Changes to a 64-residue minibinder against an Actinomycetes PPC domain-containing protein

The target is a PPC domain-containing protein from Actinomycetes, and the chain used here may be one domain of it: MLTQVTGQFGPVVVARLDPHADLLECLYEIARTNNMKAGVILSITGSLEHAVLQKFEKGSGNEDTIGVLEVEGPMEASGHGVIGIVDAPERGDVPFGVGGYVHGEPYVHVHLSVTSAEHNLVGHVMKGCRVRSHQPISHFTIMVAPVEGVALKHTIDGTPESGRRGVYHLLETTN

The binder is a 64-residue minibinder, and its starting sequence was: VKKIIFPGLDYDDLEFIYREVKRAAKNGEDFEEFLSKFAKKYGLEDNYDALYEFFLDRYEDALN

The predicted pose of the binder on its target:
């Protein structure tokens, strides 16, 4: 089935990224500066000079395997994603999980489609997606809306009662 | 298109490693020395060549 909470859009953040800027790092900055506990990345539109995308590959044995694609531009990019907050208060300032998440910092999750002369690729955004512009001011614009009244909490379930370890999303209403 | 395969790693493993690479760069640790010790510590020796290939440029960027 599902778990759901209801929030409402707050003011949309419209941001223009500088030439060569890292897409993922810019999204983290937006999440921090706007104190987002939940957010929707409504639009990522523009050109990239380089992209780094993560995807599943066929594993060996019983293990999952990931591939990382490094794609040279020029390419057009279209993307969407979600923003949340890392919520693991029992960890304090100690990083947890394989992503090195720290309690109270943003969680940013983006899937991006890129199109170049020879490739149409989709993947999970990693650091290294850099804005392309021949001009000193780009036309790379993103639109991000906070979802007010809710929190998307990226956390770890390490309780012995669950018998499971892993990263989970908790959905909560806020006051 | 360059593809690098990381057997046995998941989506979050690479972000953890990236954070540790950035920390090593900022602390002035030699990249090869850091990566050799890191791979041994976490049982990632089978991924060493892939980690080296993917993270060398990211280490150098973190040096500023």
């Amino acid at each position: 089935m599902l778990t759901q909470v209801t929030g409402q859009f707050g003011p949309v953040v419209v941001a223009r990224l500088d030439p060569h800027a890292d897409l993922l790092e810019c999204l983290y900055e937006i999440a921090r500066t706007n104190n987002m506990k939940a957010g929707v990345i409504l639009s990522i539109t523009g050109s990239l000079e380089h992209a780094v995308l993560q995807k599943f590959e066929k594993g060996s044995g019983n293990e999952d395997t990931i591939g990382v694609l490094e794609v040279e531009g020029p390419m057009e990019a279209s993307g969407h994603g979600v923003i949340g907050i890392v919520d693991a208060p029992e960890r304090g300032d100690v990083p947890f999980g394989v992503g090195g998440y720290v309690h109270g910092e943003p969680y940013v999750h983006v899937h991006l489609s890129v199109t170049s002369a020879e490739h149409n690729l989709v993947g999970h955004v990693m650091k290294g997606c850099r804005v392309r512009s021949h001009q000193p001011i780009s036309h790379f614009t993103i639109m991000v809306a906070p979802v007010e009244g809710v929190a998307l909490k990226h956390t770890i379930d390490g309780t012995p009662e669950s018998g499971r370890r892993g990263v989970y999303h908790l959905l909560e209403t806020t006051n | 298109v360059k593809k690098i395969i990381f057997p046995g790693l998941d989506y979050d493993d690479l972000e953890f490693i990236y954070r540790e690479v950035k920390r090593a760069a900022k602390n002035g640790e030699d990249f090869e020395e850091f990566l050799s010790k890191f791979a041994k510590k976490y049982g990632l020796e089978d991924n060493y060549d892939a980690l080296y290939e993917f993270f060398l440029d990211r280490y150098e960027d973190a040096l500023n």

All structures and effects described here were computed from modelled interfaces; none was measured by experiment.

1. The first design put I17T/R19D/R58F into the starting sequence, and computed binding went down. I17 and R19 sit on the binder's helix 1, and R58 on helix 3. I17 had no lasting contact with the target. R19 lay against the target's P95 and its side chain hydrogen-bonded to the backbone of G100, while R58 formed a salt bridge with the target's E70. With the changes, the model could not place the binder reliably, so the new contacts are unknown. A likely reason is that R19D and R58F both removed a positive charge, and R58's had been paired with an acid. The three effects cannot be separated, and the starting design was kept.

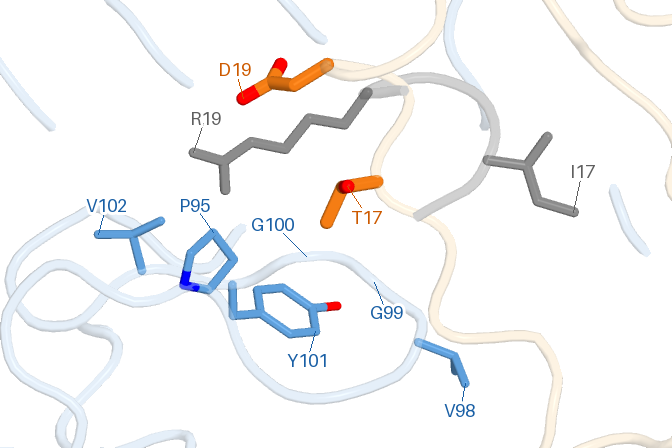
Close-up of R19D and I17T, with the variant laid onto the earlier design's pose: old side chains gray, new ones orange, and target residues P95, V98, G99, G100, Y101 and V102 blue. Throughout, dashed lines are the polar contacts of just the one model drawn; a bond that most other predictions lack is treated as absent in the text.

2. The next design carried I4L/F54M, and computed binding was essentially unchanged. I4 is in the binder's strand 1, where its backbone hydrogen-bonded with the backbone of the target's V68; L4 kept that pairing. F54, on helix 3, lay against V52, V68, E70 and M126 of the target. M54 held on to V68 and M126 only. Both changes swapped one hydrophobic side chain for another, which probably explains why so little was lost. The best design so far was still the starting one.

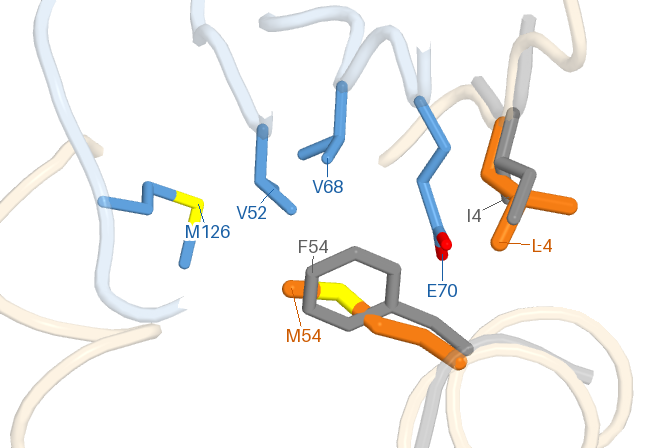
Close-up of F54M and I4L, with target residues V52, V68, E70 and M126.

3. L9D/R19E/F54L were then made together, and computed binding fell. L9, in the loop before helix 1, made only slight contact with the target's D64, T65 and I66. R19 again had its place beside P95 and its side-chain hydrogen bond to the backbone of G100, and F54 covered V52, V68, E70 and M126. The changed binder had no dependable modelled position, so none of these contacts could be followed. L9D may have hurt by bringing an acid close to the target's own acidic D64, but the design does not show which change did the damage. It was not carried forward.

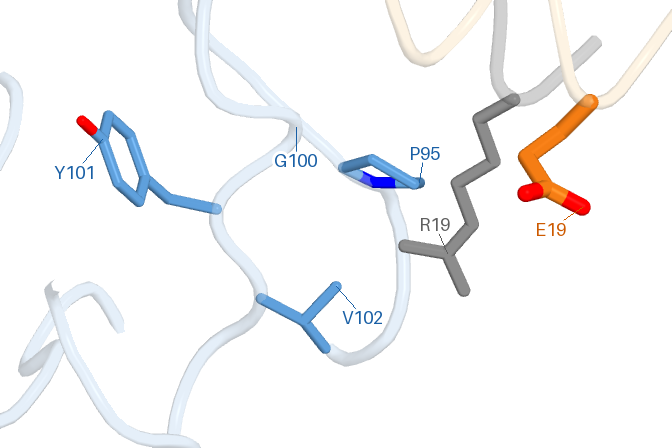
Close-up of R19E, with target residues P95, G100, Y101 and V102.

4. F6I was tried alone, and computed binding went down. F6 is in strand 1 of the binder. Its backbone hydrogen-bonded with the backbone of the target's I66, and its aromatic ring rested on V68. I6 is also hydrophobic, yet the model no longer settled on a binding position. Because this was a single change, the loss belongs to it. The likely reason is size: isoleucine is smaller than phenylalanine and has no ring to cover V68. F6 stayed in the best design so far.

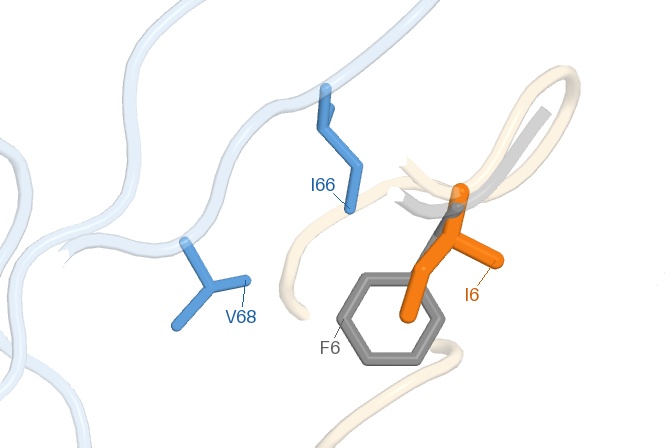
Close-up of F6I, with target residues I66 and V68.

5. F16W/R58K came next, and computed binding dropped. F16, on helix 1, touched the target's G99, and R58 on helix 3 held its salt bridge with E70. Afterwards the predicted position was too uncertain to read contacts from. Lysine keeps the positive charge that E70 would favor, so charge alone does not account for the result. The greater bulk of W16 beside a glycine may have been a problem, though the two changes were never separated. The starting design remained the best.

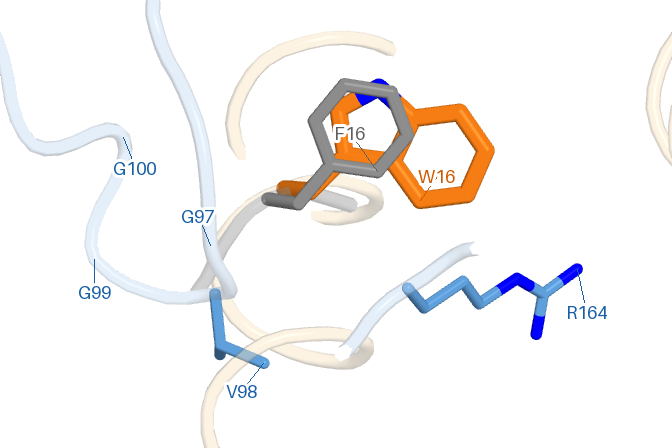
Close-up of F16W, with target residues G97, V98, G99, G100 and R164.

6. K2D was made alone, and computed binding held about level. K2 is in strand 1, and its backbone hydrogen-bonded with the backbone of the target's E70. D2 kept exactly that bond. Placing an acid near E70 might have been expected to cost something, but no such penalty appeared. The probable reason is that this position contributes mainly through its backbone, which the change left in place. The design was no improvement, so K2 was retained.

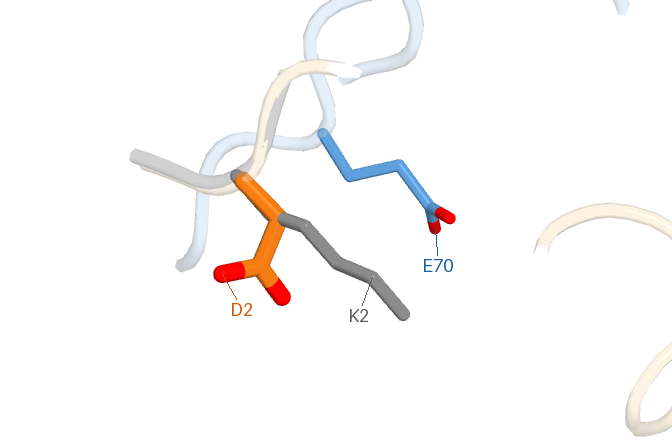
Close-up of K2D, with target residue E70.

7. K22E was another single change, and computed binding went up by a large margin. K22 lies on helix 1 of the binder, where its positive charge sat close to the target's K127, also positive. E22 formed a salt bridge with that same lysine. The gain can be assigned to this one change, and the inferred reason is simple: a repulsion between like charges became an attraction between opposite ones. K22E was carried forward and became part of the best design so far.

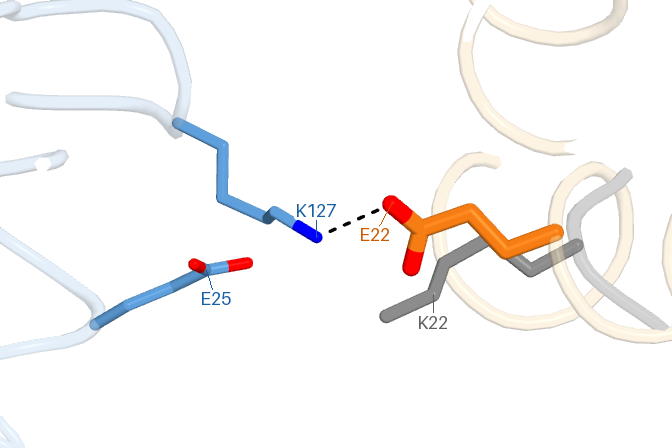
Close-up of K22E, with target residues E25 and K127.

8. To that design E15F/Y18Q were added, and computed binding stayed about where it was. Both residues are on helix 1. E15 lay against the target's Y101, and F15 reached G100 as well. Y18 had covered M126 and K127, whereas Q18 kept only a light touch on K127. L14 of the binder gained contact with M126. One plausible reading is that the extra aromatic surface at position 15 offset what was lost at position 18. Neither change was kept.

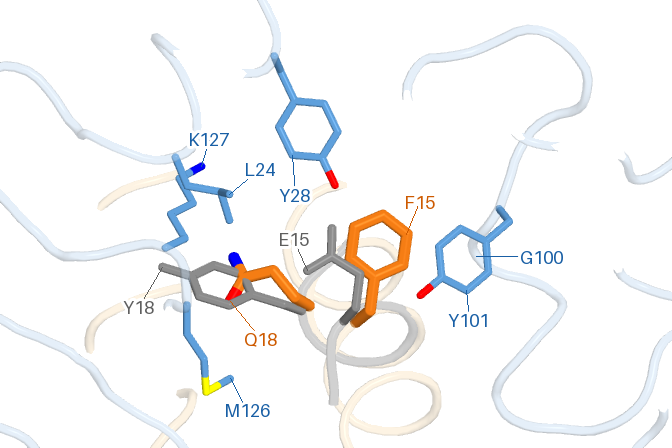
Close-up of E15F and Y18Q, with target residues L24, Y28, G100, Y101, M126 and K127.

9. L9E/L14G were then introduced, and computed binding fell sharply. L9, in the loop, rested on the target's F96, and L14, on helix 1, rested on I66. Both were hydrophobic contacts with hydrophobic partners. The modelled binder lost its settled position once they were changed. Glutamate is charged and glycine has no side chain, so it is likely that neither could replace the greasy contact that was removed. How much each contributed is unknown. The K22E design remained the best so far.

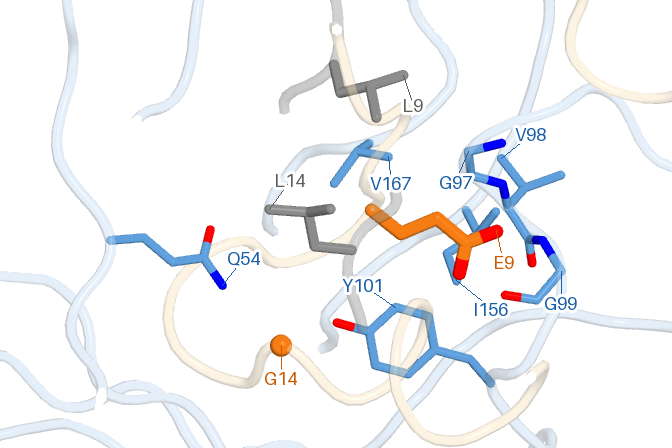
Close-up of L9E and L14G, with the variant laid onto the earlier design's pose and target residues Q54, G97, V98, G99, Y101, I156 and V167.

10. F6Q/D10L/R58V were combined next, and computed binding went down steeply. F6 in strand 1 paired through its backbone with I66 and covered V68. D10, in the loop, had slight contact with I66 and R164 of the target. R58 on helix 3 held E70 in a salt bridge. No reliable placement of the new binder emerged. The polar Q6 was probably a poor cover for V68, and V58 could not have kept the salt bridge, but the three changes cannot be told apart. All were dropped.

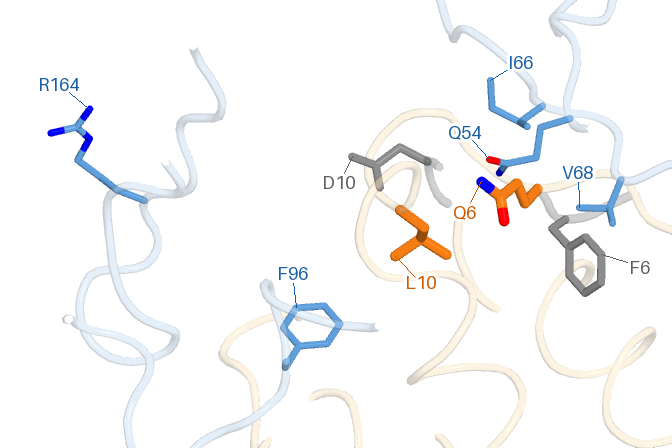
Close-up of F6Q and D10L, with target residues Q54, I66, V68, F96 and R164.

11. K2R was tested alone, and computed binding was nearly unchanged. The backbone of K2 hydrogen-bonded with the backbone of the target's E70, and R2 preserved this. Its side chain also lay along E70 and formed a salt bridge with it. The added contact brought no predicted benefit, and the contacts do not say why. K2 was left as it was in the best design so far.

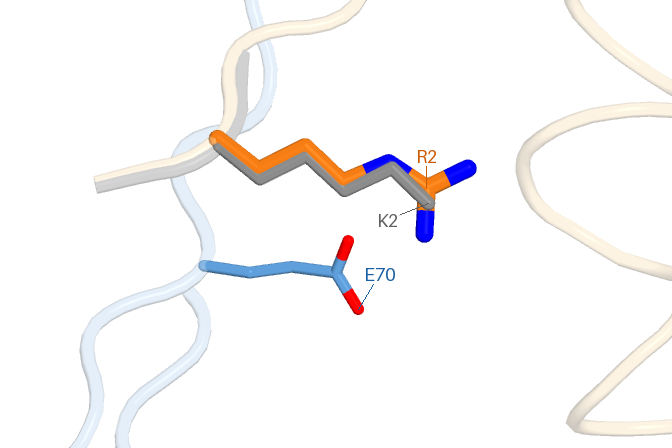
Close-up of K2R, with target residue E70.

12. Y11H/F16S were made together on helix 1, and computed binding went up. Y11 lay against the target's Q54, I66 and H124; H11 kept all three and added a side-chain hydrogen bond to Q54. F16 had covered F96, G99 and G100. The much smaller S16 instead hydrogen-bonded through its side chain to the backbone of G100 and touched Y101. Nearby, E15 and R19 of the binder gained hydrogen bonds to Y28, while R19 gave up its bond to the backbone of G100. The new polar contacts may explain the gain, but credit cannot be divided between the two changes. Both were carried forward.

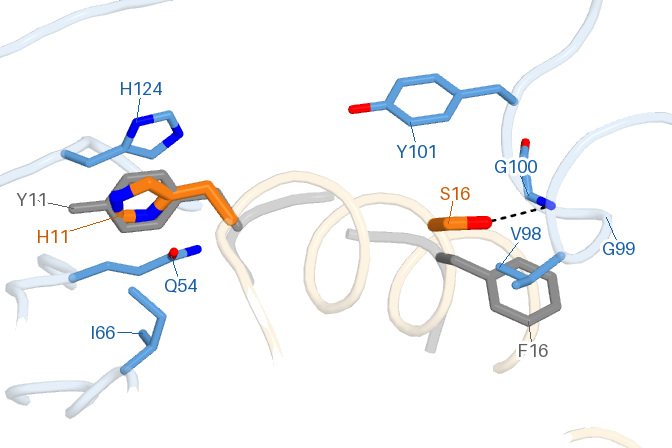
Close-up of Y11H and F16S, with target residues Q54, I66, V98, G99, G100, Y101 and H124.

13. L9Y/H11T followed, and computed binding fell by a large amount. L9 in the loop had only light contact with D64, T65, I66 and R164 of the target. H11 on helix 1 hydrogen-bonded to Q54 and lay against Q54, I66 and H124. The changed design gave no trustworthy position. Threonine is smaller than histidine and has no ring, so it probably covered less of this patch, although L9Y may be equally to blame. The best design so far kept L9 and H11.

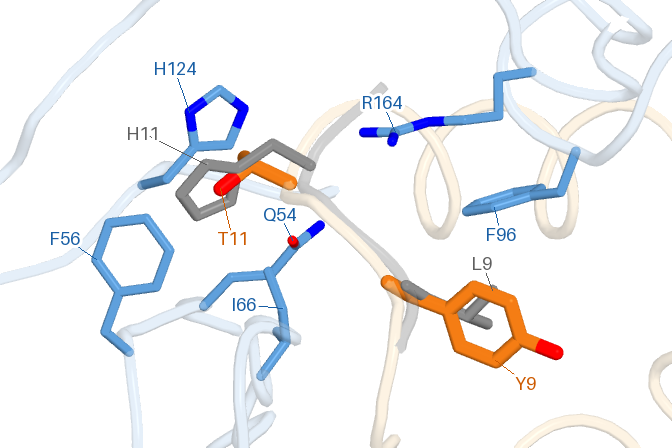
Close-up of H11T and L9Y, with target residues Q54, F56, I66, F96, H124 and R164.

14. S16N/R23K/F38L were introduced together, and computed binding dropped far below the best design so far. S16 and R23 are on helix 1, and F38 is on helix 2. S16 had bonded through its side chain to the backbone of G100 and touched Y101; N16 only lay against G99. R23 had hydrogen-bonded to the backbone of G99 and G100, and K23 had no lasting contact. F38 touched nothing on the target before or after. The loss of side-chain hydrogen bonds to the glycine loop is the likeliest cause, shared in unknown parts by S16N and R23K. None of the changes was kept.

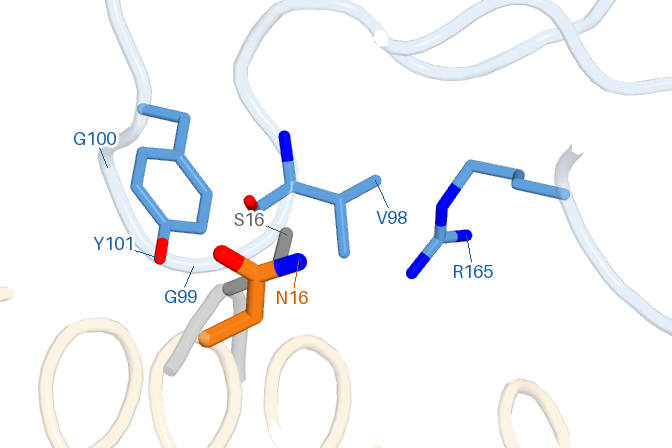
Close-up of S16N, with target residues V98, G99, G100, Y101 and R165.

15. D13E/E15W were tried on helix 1, and computed binding barely moved. D13 made a salt bridge with the target's R164; E13 kept it and also touched F96. E15 had hydrogen-bonded to Y28 and lain against Y101. W15 covered Y28, Y101 and K127 without that hydrogen bond. Contacts from S16 and R19 to Y101 disappeared, as did R19's hydrogen bond to Y28. New aromatic contact probably balanced these losses. The design was set aside.

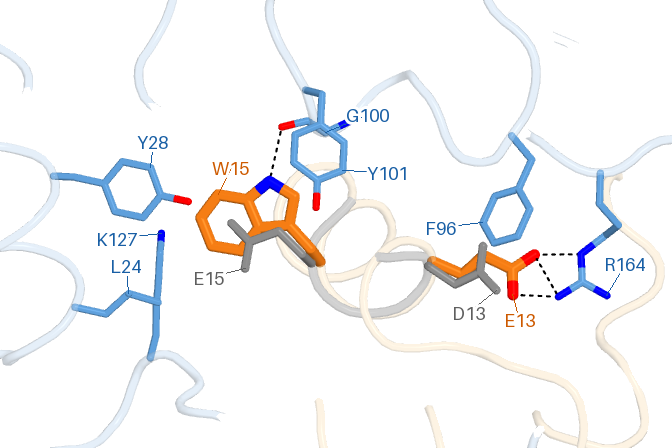
Close-up of E15W and D13E, with target residues L24, Y28, F96, G100, Y101, K127 and R164.

16. F6Y/D12Y were made next, and computed binding went down heavily. F6 in strand 1 supplied its backbone pairing with I66 and its cover over V68. D12, on helix 1, hydrogen-bonded to Y101 and H154 of the target and also touched Y101 and V167. The model found no firm position for the new binder. Tyrosine is far bulkier than aspartate and lacks its charge, so D12Y may well have upset that site, but F6Y was present too. F6 and D12 were both retained.

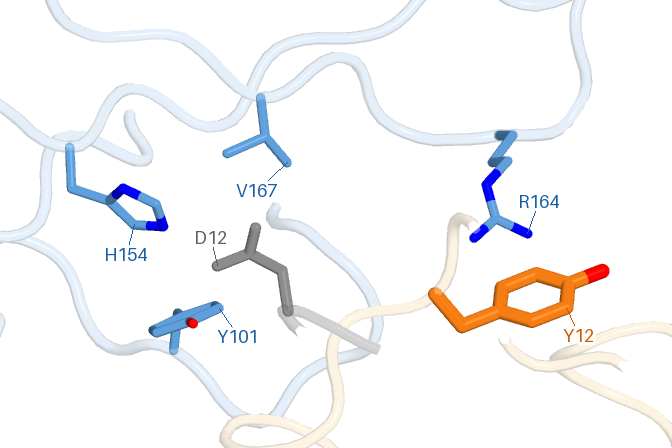
Close-up of D12Y, with the variant laid onto the earlier design's pose and target residues Y101, H154, R164 and V167.

17. V1M/E15D/R19K were combined, and computed binding rose. V1, in the loop at the start of the chain, touched the target's L69, V71 and H119, and M1 touched the same three. On helix 1, E15 had hydrogen-bonded to Y28 and lain against Y101, whereas D15 hydrogen-bonded to Q54 and H124. K19 still rested on G100 and Y101 but lost R19's hydrogen bond to Y28. D15's new polar contacts are a possible reason for the gain, though the changes were not tested apart. All three were carried forward.

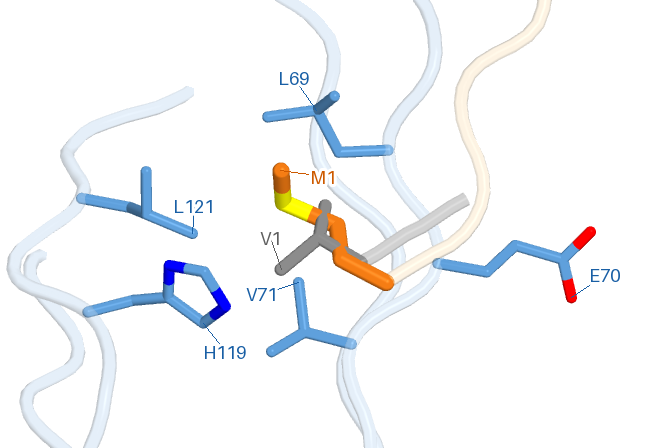
Close-up of V1M, with target residues L69, E70, V71, H119 and L121.

18. L14Q was tried alone, and computed binding fell severely. L14, on helix 1, lay against the target's Q54 and I66. With Q14 the predicted binding position was no longer dependable. As the only change, it accounts for the whole loss. The likely reason is polarity: glutamine is close to leucine in size but is a poorer partner for the hydrophobic I66. L14 stayed in the best design so far.

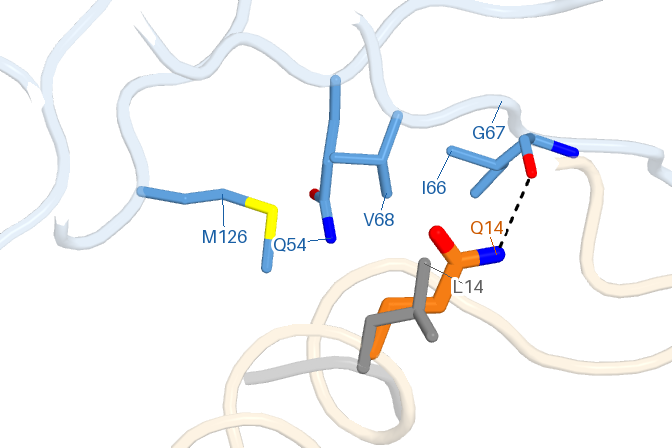
Close-up of L14Q, with target residues Q54, I66, G67, V68 and M126.

19. L9V/F34I/Y42F were made together, and computed binding went down by a wide margin. L9 in the loop had slight contact with D64, T65, I66 and F96. V9 gained a backbone hydrogen bond with D64 and lay against I66. F34, on helix 2, had no lasting target contact before or after. Y42, also on helix 2, had rested on P95 and F96, and F42 lost both. That lost contact is the clearest candidate for the drop, though it seems small for so large an effect. The changes were not kept.

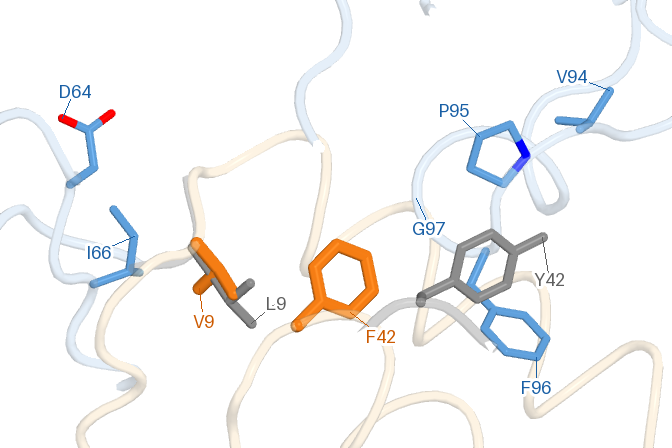
Close-up of L9V and Y42F, with target residues D64, I66, V94, P95, F96 and G97.

The best design overall was therefore the one from paragraph 17, which carries V1M/Y11H/E15D/F16S/R19K/K22E and has computed binding far above the start: MKKIIFPGLDHDDLDSIYKEVERAAKNGEDFEEFLSKFAKKYGLEDNYDALYEFFLDRYEDALN

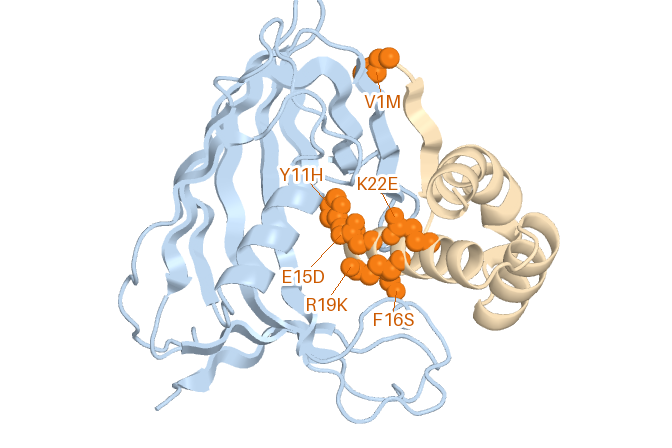
The whole final complex, with the target pale blue, the binder pale orange, and the side chains that differ from the start shown as orange spheres.

The predictions favor a binder that lines its first strand up with the target's I66, V68 and E70. Position 2 works there mainly through its backbone and tolerated an acid or a base. Position 6 favors phenylalanine over V68: isoleucine alone lowered computed binding, and glutamine and tyrosine appeared only in designs that fell.

Helix 1 carries much of the rest. Position 14 favors a hydrophobic side chain against I66, since glutamine alone was very costly. Position 22 favors an acid facing K127, the clearest single gain. Histidine at 11 and serine at 16 are favored as a pair, with polar contacts to Q54 and the backbone of G100. Aspartate at 15 came with a gain, but phenylalanine and tryptophan there were roughly neutral in their combinations.

Other lessons are less certain because changes came together. Leucine at 9 looks worth keeping, as every design that replaced it fell. Arginine at 58, which pairs with E70, was likewise never replaced without a loss. At 19 a basic residue looks safer than an acid, and arginine at 23 and tyrosine at 42 are best left alone. Position 54 accepted methionine alongside I4L. What the predictions advise against is a positive charge facing K127, a polar residue over I66, and the loss of the ring over V68.